Side-chain edits in a nanobody against a transglutaminase-like protein

The starting design is a 117-residue nanobody directed at a transglutaminase-like domain-containing protein from the PVC group of bacteria.

Target, possibly one domain of the protein: MRATESPLTLEALQFTFDSPSVTAPAAVGQYAAESFPAGRPILEGVRHLTTRIHEDFKFDPRATTVSTPVVEVFEHRRGVCQDFAHLEIAALRSLGIPARYVSGYLRTIPPPGRPRLVGTDASHAWLSVYCGEAGWIDVDPTNDCIVSTDHITVAWGRDYSDVCPIKGVFVGGGTHQMTVSVDVQPLESSTSKSAKATASHKS

Starting design: QVQLQESGGGLVQAGGSLRLSCKASGISLSIYKVTWYRQAPGKERELVALIRINWSAETVDSVKGRFTISRDNVQNTVYLEMNNLKPEDTAVYYCNAYLRHLQEDYWGQGTQVTVSS

Backbone model:
Amino acid sequence: MRATESPLTLEALQFTFDSPSVTAPAAVGQYAAESFPAGRPILEGVRHLTTRIHEDFKFDPRATTVSTPVVEVFEHRRGVCQDFAHLEIAALRSLGIPARYVSGYLRTIPPPGRPRLVGTDASHAWLSVYCGEAGWIDVDPTNDCIVSTDHITVAWGRDYSDVCPIKGVFVGGGTHQMTVSVDVQPLESSTSKSAKATASHKS
Amino acid sequence: QVQLQESGGGLVQAGGSLRLSCKASGISLSIYKVTWYRQAPGKERELVALIRINWSAETVDSVKGRFTISRDNVQNTVYLEMNNLKPEDTAVYYCNAYLRHLQEDYWGQGTQVTVSS
């Protein structure tokens, strides 16, 4: 039973099916249904569910891996942004509501009068939900919000497996280390262009 | 060094008004969920109002219609406007800035509000 006021597009419908990292056990479906009583507008239900996940689950980077299934996250009530995005997607898809995984960054903003810190933006994951005429609405169950211009989208797909930035096979021994830092700068209205948008023509 | 500094508290007669401020340094409040809590003598700290990123504000039922939370990103400040104050509103009021994804949870030292009957 879909709580929609307009027809789903064929493109949106592809995000109502299970995917490699997103399957909904019965308990997740029951959890989801509590946010969508009859007559509730779909966006209000999505906001309610987003806040419930934020409140009912603990953020714990040590509790899960990139491959932890949704059922384990639901049972243990702990995870990180990937887990909460997958959980909400599973919950929404169980109700026939199209949802997709979004990978990107949260841009940090220095206080007024302070210089921007280089390399402080953090990788992040959230979801997008198809709300009929309103189209795709991005929500963040980790931070309990509707996404702002400080959420920078890099990729989206069915789940993490569509957007995984690095895949590899390691054979043998040894240690491996990778560090990543990201700096996202707003573009100026002038002709300045670069990875440092303020620097291209003036410096 | 992140700091939240509450101000605007004081002594006021019942029915009066106060405006609390939570000014941040070391972070920009625009990406944080900001919550006002209060703690009366001998009681547990309780949530009063919160404002989310890009989302509507909320107040608890006991202060609904009397308290308003707002955000000024230019001043890097969150306000709690308190009207029609009652003696039961007497407490130390604390500001909290929370960003879960970076595991950041900042608290101010609090500001005293005393409402005389």
């Amino acid at each position: 039973m879909r709580a929609t006021e307009s027809p789903l597009t064929l493109e949106a419908l592809q995000f109502t099916f299970d995917s490699p990292s997103v399957t909904a056990p019965a308990a997740v479906g029951q959890y989801a249904a509590e946010s969508f009583p009859a007559g509730r507008p779909i966006l209000e239900g999505v906001r309610h569910l987003t806040t419930r996940i934020h409140e009912d689950f603990k953020f714990d980077p040590r509790a899960t891996t990139v491959s932890t299934p949704v059922v384990e996250v639901f049972e243990h009530r702990r995870g990180v942004c990937q887990d909460f995005a997958h959980l909400e997607i599973a919950a929404l898809r169980s109700l026939g509501i199209p949802a997709r995984y979004v990978s990107g960054y949260l841009r940090t903003i220095p206080p007024p009068g302070r210089p921007r810190l280089v390399g402080t933006d953090a990788s992040h994951a959230w979801l997008s939900v198809y709300c009929g005429e309103a189209g795709w609405i991005d929500v963040d169950p980790t931070n309990d919000c509707i996404v702002s211009t400080d959420h920078i989208t890099v990729a989206w797909g069915r789940d993490y497996s569509d957007v995984c930035p690095i895949k590899g096979v390691f054979v043998g021994g040894g240690t491996h280390q990778m560090t990543v830092s990201v700096d996202v700068q707003p573009l100026e209205s002038s002709t300045s262009k670069s990875a440092k948008a303020t620097a291209s023509h003036k410096s | 060094q992140v700091q939240l500094q509450e101000s605007g508290g004081g002594l006021v007669q019942a029915g009066g008004s106060l405006r609390l401020s939570c000014k941040a340094s070391g972070i920009s409040l625009s990406i944080y969920k900001v919550t006002w809590y209060r703690q009366a003598p001998g009681k547990e700290r309780e949530l009063v109002a919160l404002i989310r990123i890009n989302w509507s504000a909320e107040t608890v039922d006991s202060v609904k219609g009397r308290f308003t939370i707002s955000r000024d990103n230019v001043q890097n400040t969150v306000y709690l406007e308190m009207n029609n104050l009652k003696p039961e509103d007497t407490a130390v009021y604390y500001c909290n800035a929370y960003l879960r994804h970076l595991q950041e949870d900042y608290w101010g030292q609090g500001t005293q509000v005393t409402v005389s009957s």

Numbering is sequential along each chain rather than by antibody convention. In CDR1, Lys33 forms a salt bridge with target Asp144. In CDR2, Arg52 pairs with the same aspartate, while Asn54 and Trp55 lie against the target strand around Ile146. In CDR3, Arg100 rests against target His54, Phe59 and Thr142.

All structures and outcomes here are computed, not measured. Each design is compared with the reference, the best design so far, initially the starting sequence.

1. G26T+S30P+R100S ranks far lower than the reference. Binder Gly26 and Ser30 only graze the target, whereas Arg100 hydrogen-bonds to the backbone of target His54 and Phe57. Serine is probably too short to do this, but the model gives no reliable pose, and the three edits cannot be separated.

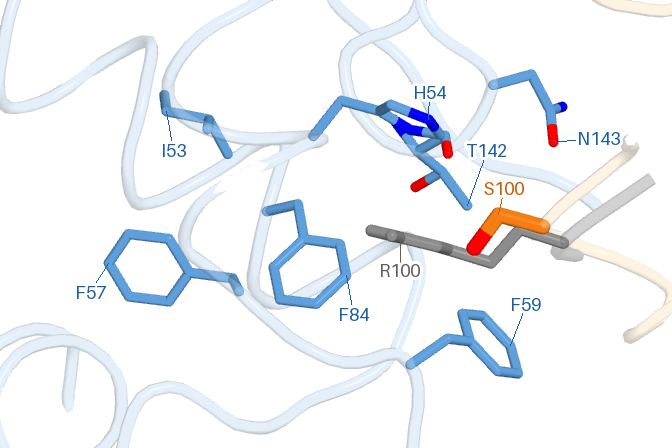
R100S near target His54, Phe57 and Phe59, with the old side chain gray, the new one orange and target residues blue. These views use one predicted model apiece and draw its polar contacts as dashes; the text goes by what most predictions agree on, which may be fewer bonds.

2. R52E+R100P+L102F is predicted to diminish binding greatly. No dependable pose emerges. Glutamate would put a negative charge beside target Asp144, and proline lacks both the reach and the backbone NH of binder Arg100. Enlarging binder Leu102 against target Ala122 may also contribute.

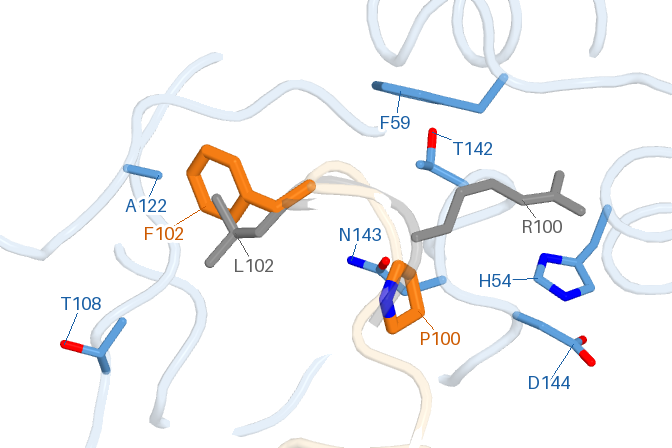
R100P and L102F overlaid on the reference pose, near target His54, Phe59 and Ala122.

3. I53P+E58D+Y98D is a better predicted binder and becomes the reference. Binder Pro53 keeps isoleucine's contact with target Cys145, position 58 still has no steady partner, and Asp98 largely gives up tyrosine's packing against target His54. Binder Arg100 gains a hydrogen bond to that histidine, although bonds to the backbone of target Phe57 and Val147 disappear. Proline may stiffen CDR2 helpfully, but no single edit can be credited.

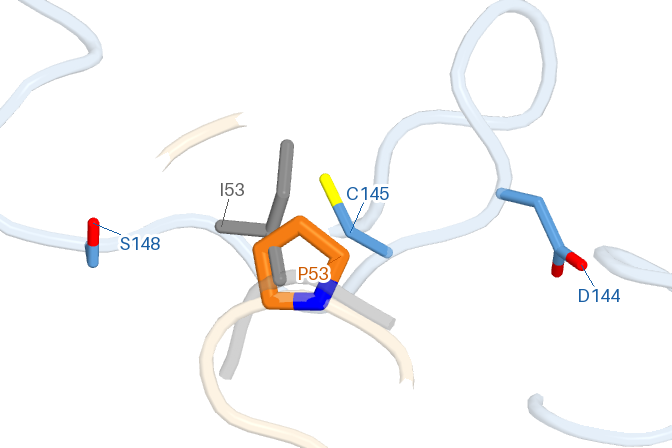
I53P beside target Asp144, Cys145 and Ser148.

4. With I31R, predicted affinity is much lower. Arginine retains isoleucine's contacts with target Leu106 and Asp150, adds Thr108 and Ile109, and hydrogen-bonds to the Arg107 backbone. Binder Leu99 loses its packing against target Leu106, yet the contacts do not readily explain so large a drop.

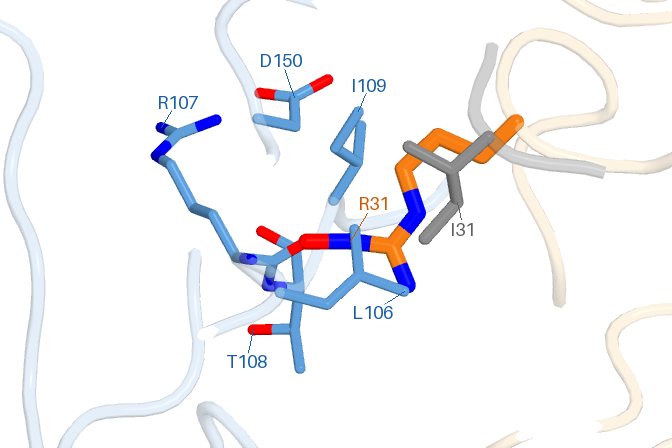
I31R among target Leu106, Arg107, Ile109 and Asp150.

5. S56Y+R100L+L102I is predicted to destabilize the complex severely, and the nanobody's placement becomes uncertain. Binder Ser56 only brushes target Arg47, and Leu102 undergoes a conservative swap beside target Ala122. The likeliest cost is at position 100, where leucine cannot supply arginine's side-chain hydrogen bonds to target His54.

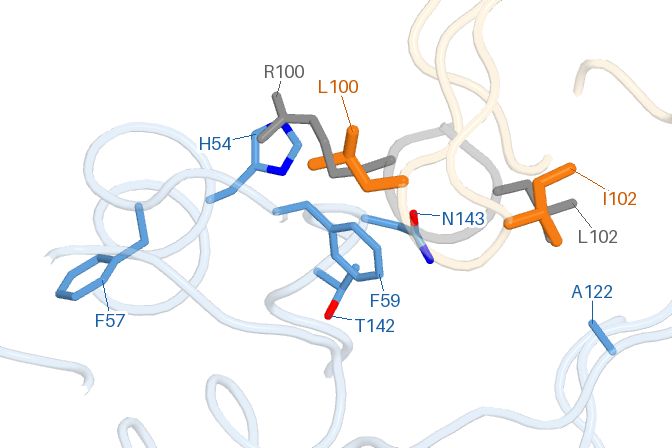
R100L and L102I near target His54, Phe59 and Ala122.

6. K33R ranks lower. Arginine keeps the salt bridge to target Asp144 and adds one to Glu55, but lacks lysine's hydrogen bond to His54. Elsewhere, binder Ser28, Ile31 and Leu99 lose their packing against target Ile109, Asp150 and Leu106, respectively, which may outweigh the new charge pair.

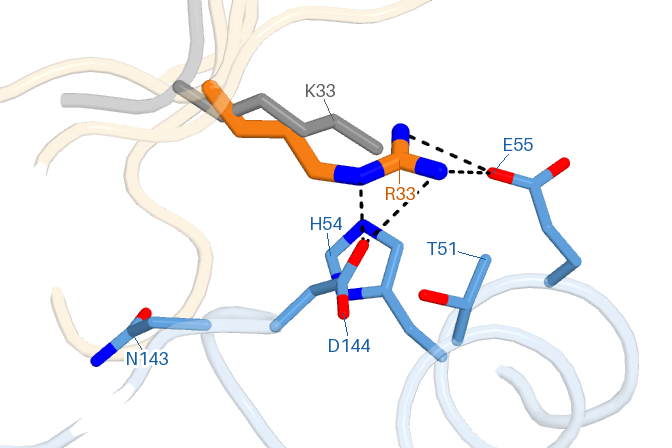
K33R beside target His54, Glu55 and Asp144.

7. R52Y+L99R+L102R is a far poorer predicted binder, with no trustworthy pose. Tyrosine cannot form the salt bridge to target Asp144, and the leucines that lay against target Leu106 and Ala122 become charged. Either kind of change could be responsible.

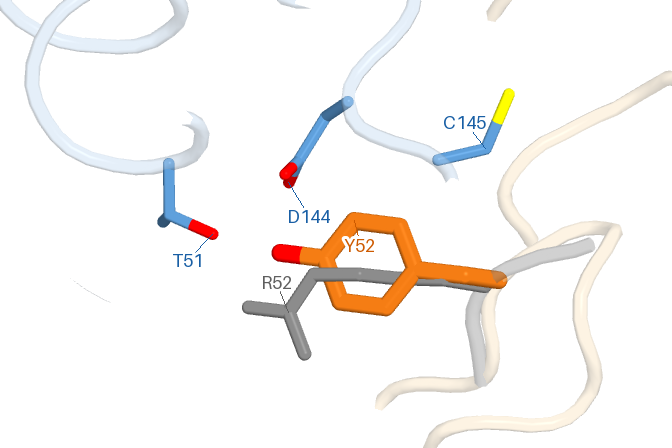
R52Y overlaid on the reference pose, near target Thr51, Asp144 and Cys145.

8. I31R+K33R+E104L is predicted to boost binding, and all three edits carry forward. The nanobody shifts: Arg31 lies against target Ile109, Arg33 bridges target Glu55 and Asp144, and framework Tyr37 and Leu47 now meet that glutamate. Binder Leu104 just reaches target Pro111, whereas Glu104 had no steady contact. Each arginine ranked lower alone, so the gain appears to depend on their pairing, on E104L, or on both.

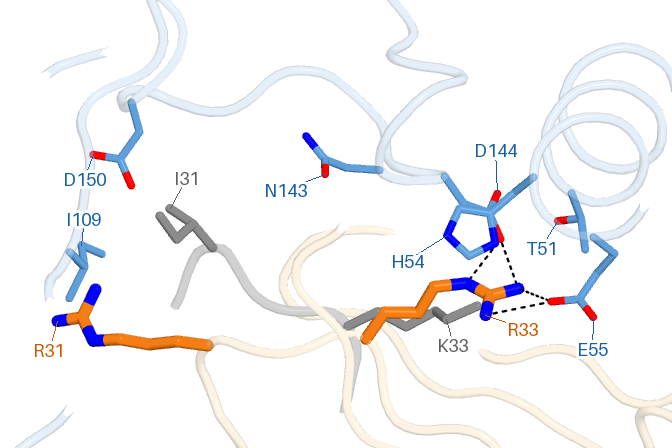
K33R and I31R with target Glu55, Ile109, Asp144 and Asp150.

9. D105N lowers predicted affinity. Neither side chain touches the target steadily, and the one contact lost is packing between binder Asp58 and target Arg47. Removing the charge may act indirectly, but the contacts leave the result unexplained.

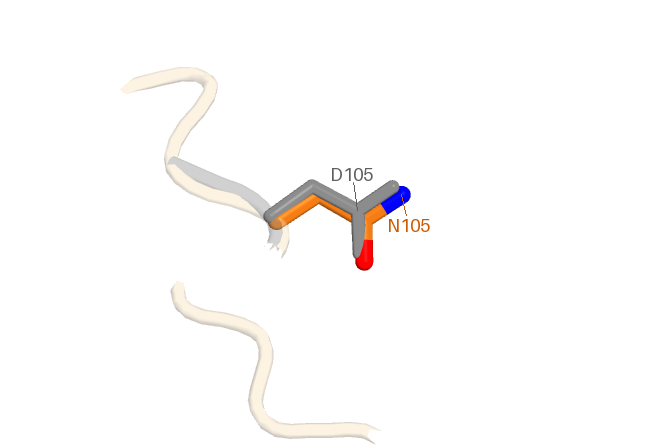
D105N, with no target residue close enough to draw.

10. L50Q+R52Y+N54D ranks far lower and cannot be placed with confidence. In the reference, binder Leu50 is marginal, but Arg52 bonds to target Thr51 and Asp144, and Asn54 to the backbone of target Ile146. Removing a positive charge and adding a negative one probably suits the surroundings of target Asp144 poorly.

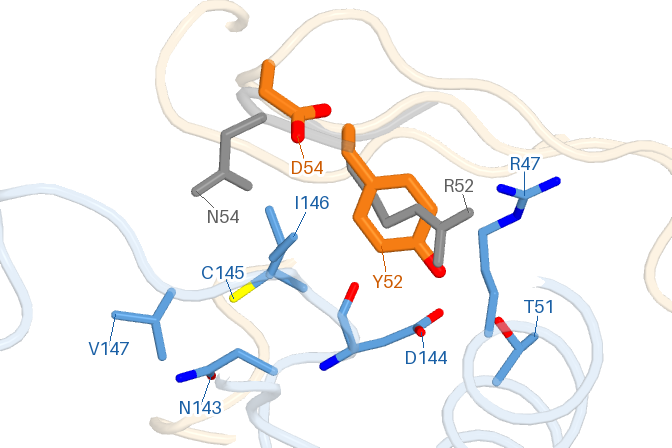
R52Y and N54D overlaid on the reference pose, near target Thr51, Asp144 and Ile146.

11. R52G+L102I+L104R is predicted to diminish binding sharply. Glycine gives up the bonds to target Thr51 and Asp144, binder Ile102 loses leucine's contact with target Thr108, and Arg104 only skims target Ile109. The framework also lets go of target Glu55. Losing binder Arg52 is a plausible main cause, though it is not isolated.

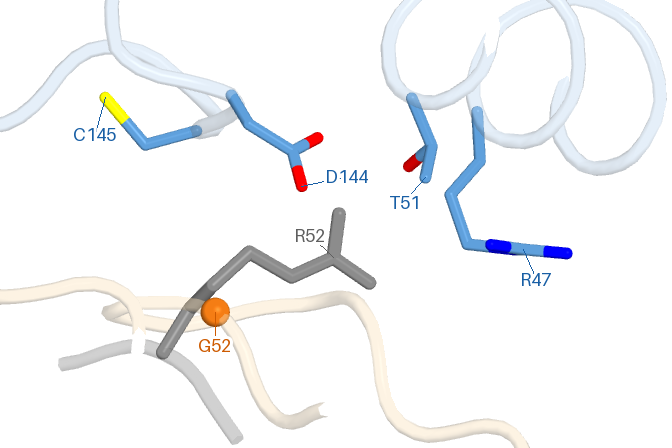
R52G beside target Arg47, Thr51 and Asp144.

12. For R52K+N54D+R100Q, predicted affinity is far lower and the pose is unresolved. Lysine preserves the charge facing target Asp144 but lacks arginine's broad hydrogen-bonding tip. Aspartate removes the amide beside target Ile146, and glutamine offers target His54 a shorter, neutral partner. Together, even these modest changes seem to disrupt the polar fit.

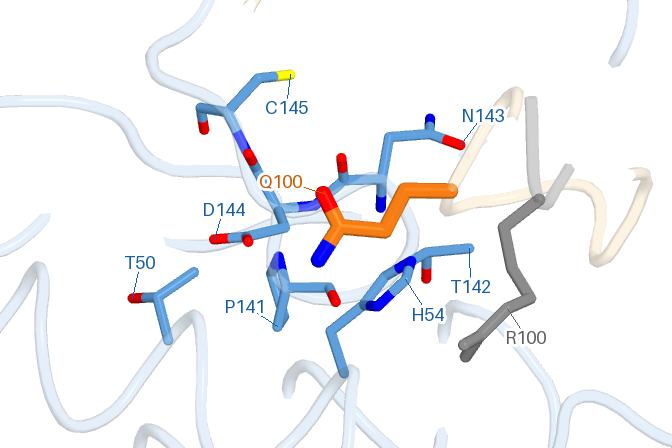
R100Q overlaid on the reference pose, near target His54, Thr142 and Asn143.

13. H101G is predicted to stabilize the complex and gives the new reference. Histidine's side-chain contacts with target Leu106 and Asn143 vanish, while the backbone hydrogen bond to Asn143 survives. Binder Arg31 gains a bond to the backbone of target Arg107 and packing against Asp150, and binder Tyr32 meets target Ile109. Less bulk or more flexibility may let the loops settle. Binder Asp58 loses packing against target Arg47 here too, so that loss alone is unlikely to explain design 9.

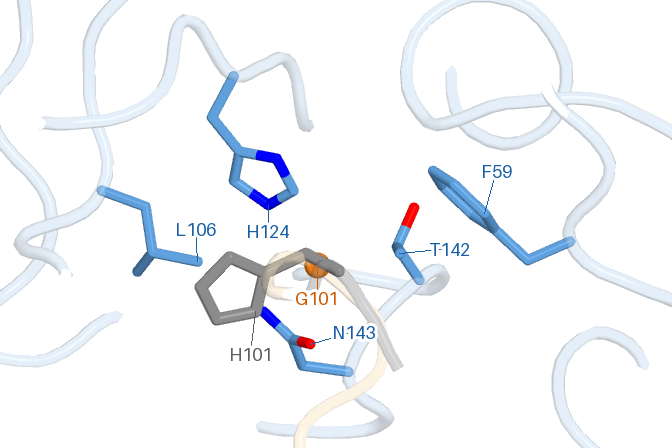
H101G near target Leu106, His124 and Asn143.

14. R31G+R33K+R52M is a much poorer predicted binder, lacking a convincing pose. In the reference, binder Arg31 pairs with target Asp150, Arg33 with target Glu55 and Asp144, and Arg52 with target Asp144. Only position 33 stays positive, probably leaving this acidic surface poorly matched.

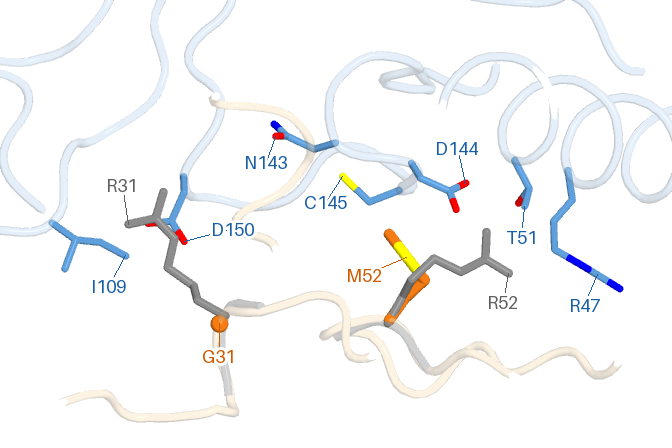
R31G and R52M overlaid on the reference pose, near target Ile109, Asp144 and Asp150.

15. Y32I+R52Y+N54L ranks far below the reference, and its placement is unreliable. The edits remove an aromatic ring beside target Ile109, the charge facing Asp144, and an amide suited to the backbone of Ile146 and Val147. The polar losses may matter most, but their shares are unknown.

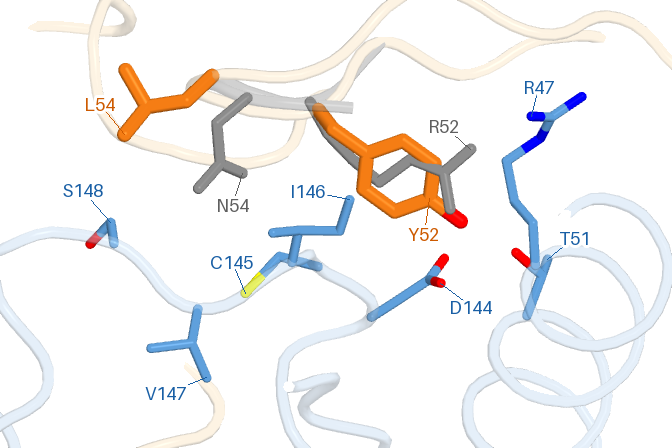
R52Y and N54L overlaid on the reference pose, near target Asp144, Ile146 and Val147.

16. R33P+L99N+R100I is predicted to destabilize the complex greatly, leaving no clear pose. Proline cannot pair with target Glu55 or Asp144, asparagine is a less natural partner than leucine for target Ile109, and isoleucine's side chain cannot hydrogen-bond around target His54. All three could contribute.

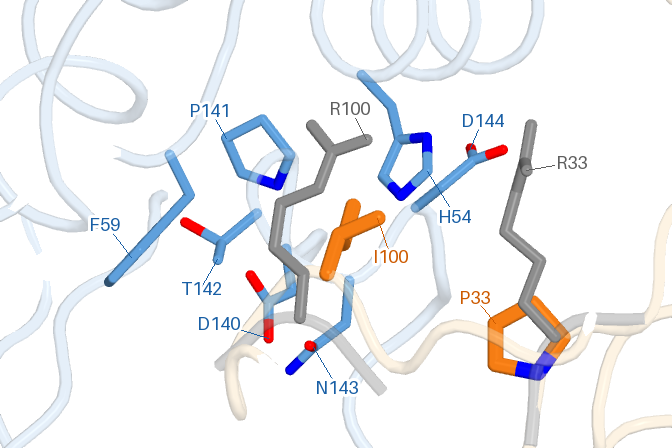
R100I and R33P overlaid on the reference pose, near target His54, Phe59 and Asp144.

The best overall is design 13, which ranks far higher than the start and has a confidently predicted interface. It carries I31R+K33R+I53P+E58D+Y98D+H101G+E104L.

Final design: QVQLQESGGGLVQAGGSLRLSCKASGISLSRYRVTWYRQAPGKERELVALIRPNWSADTVDSVKGRFTISRDNVQNTVYLEMNNLKPEDTAVYYCNADLRGLQLDYWGQGTQVTVSS

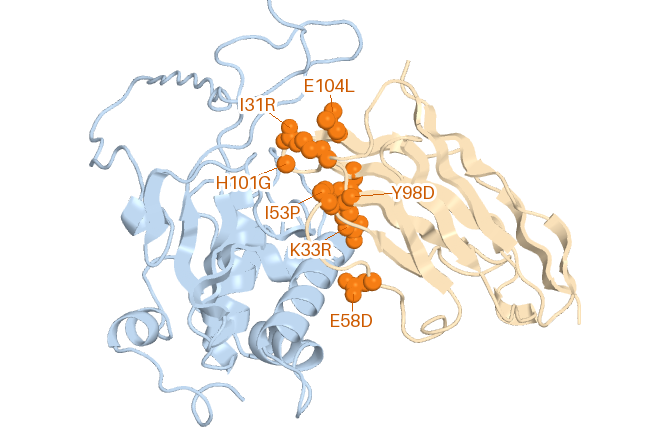
The final complex, with the target pale blue, the binder pale orange and side chains that differ from the start as orange spheres.

The predictions favor a binder that meets target Glu55, Asp144 and Asp150 with arginines at positions 31, 33 and 52, although the first two helped only when introduced together with E104L. They also favor keeping binder Arg100 against target His54 and Phe59, and Asn54 along the target backbone at Ile146 and Val147. At binder position 101, where the backbone supplies the hydrogen bond, glycine is preferred to histidine.

Nonpolar packing surrounds these bonds: binder Trp55, never varied, lies against target Val139 and Ile146, while binder Tyr32, Leu99, Leu102 and Leu104 gather around target Ile109. The predictions argue against D105N and against replacing binder Arg52, Asn54 or Arg100. Every design lacking one of those three ranks far lower, though always with other edits present.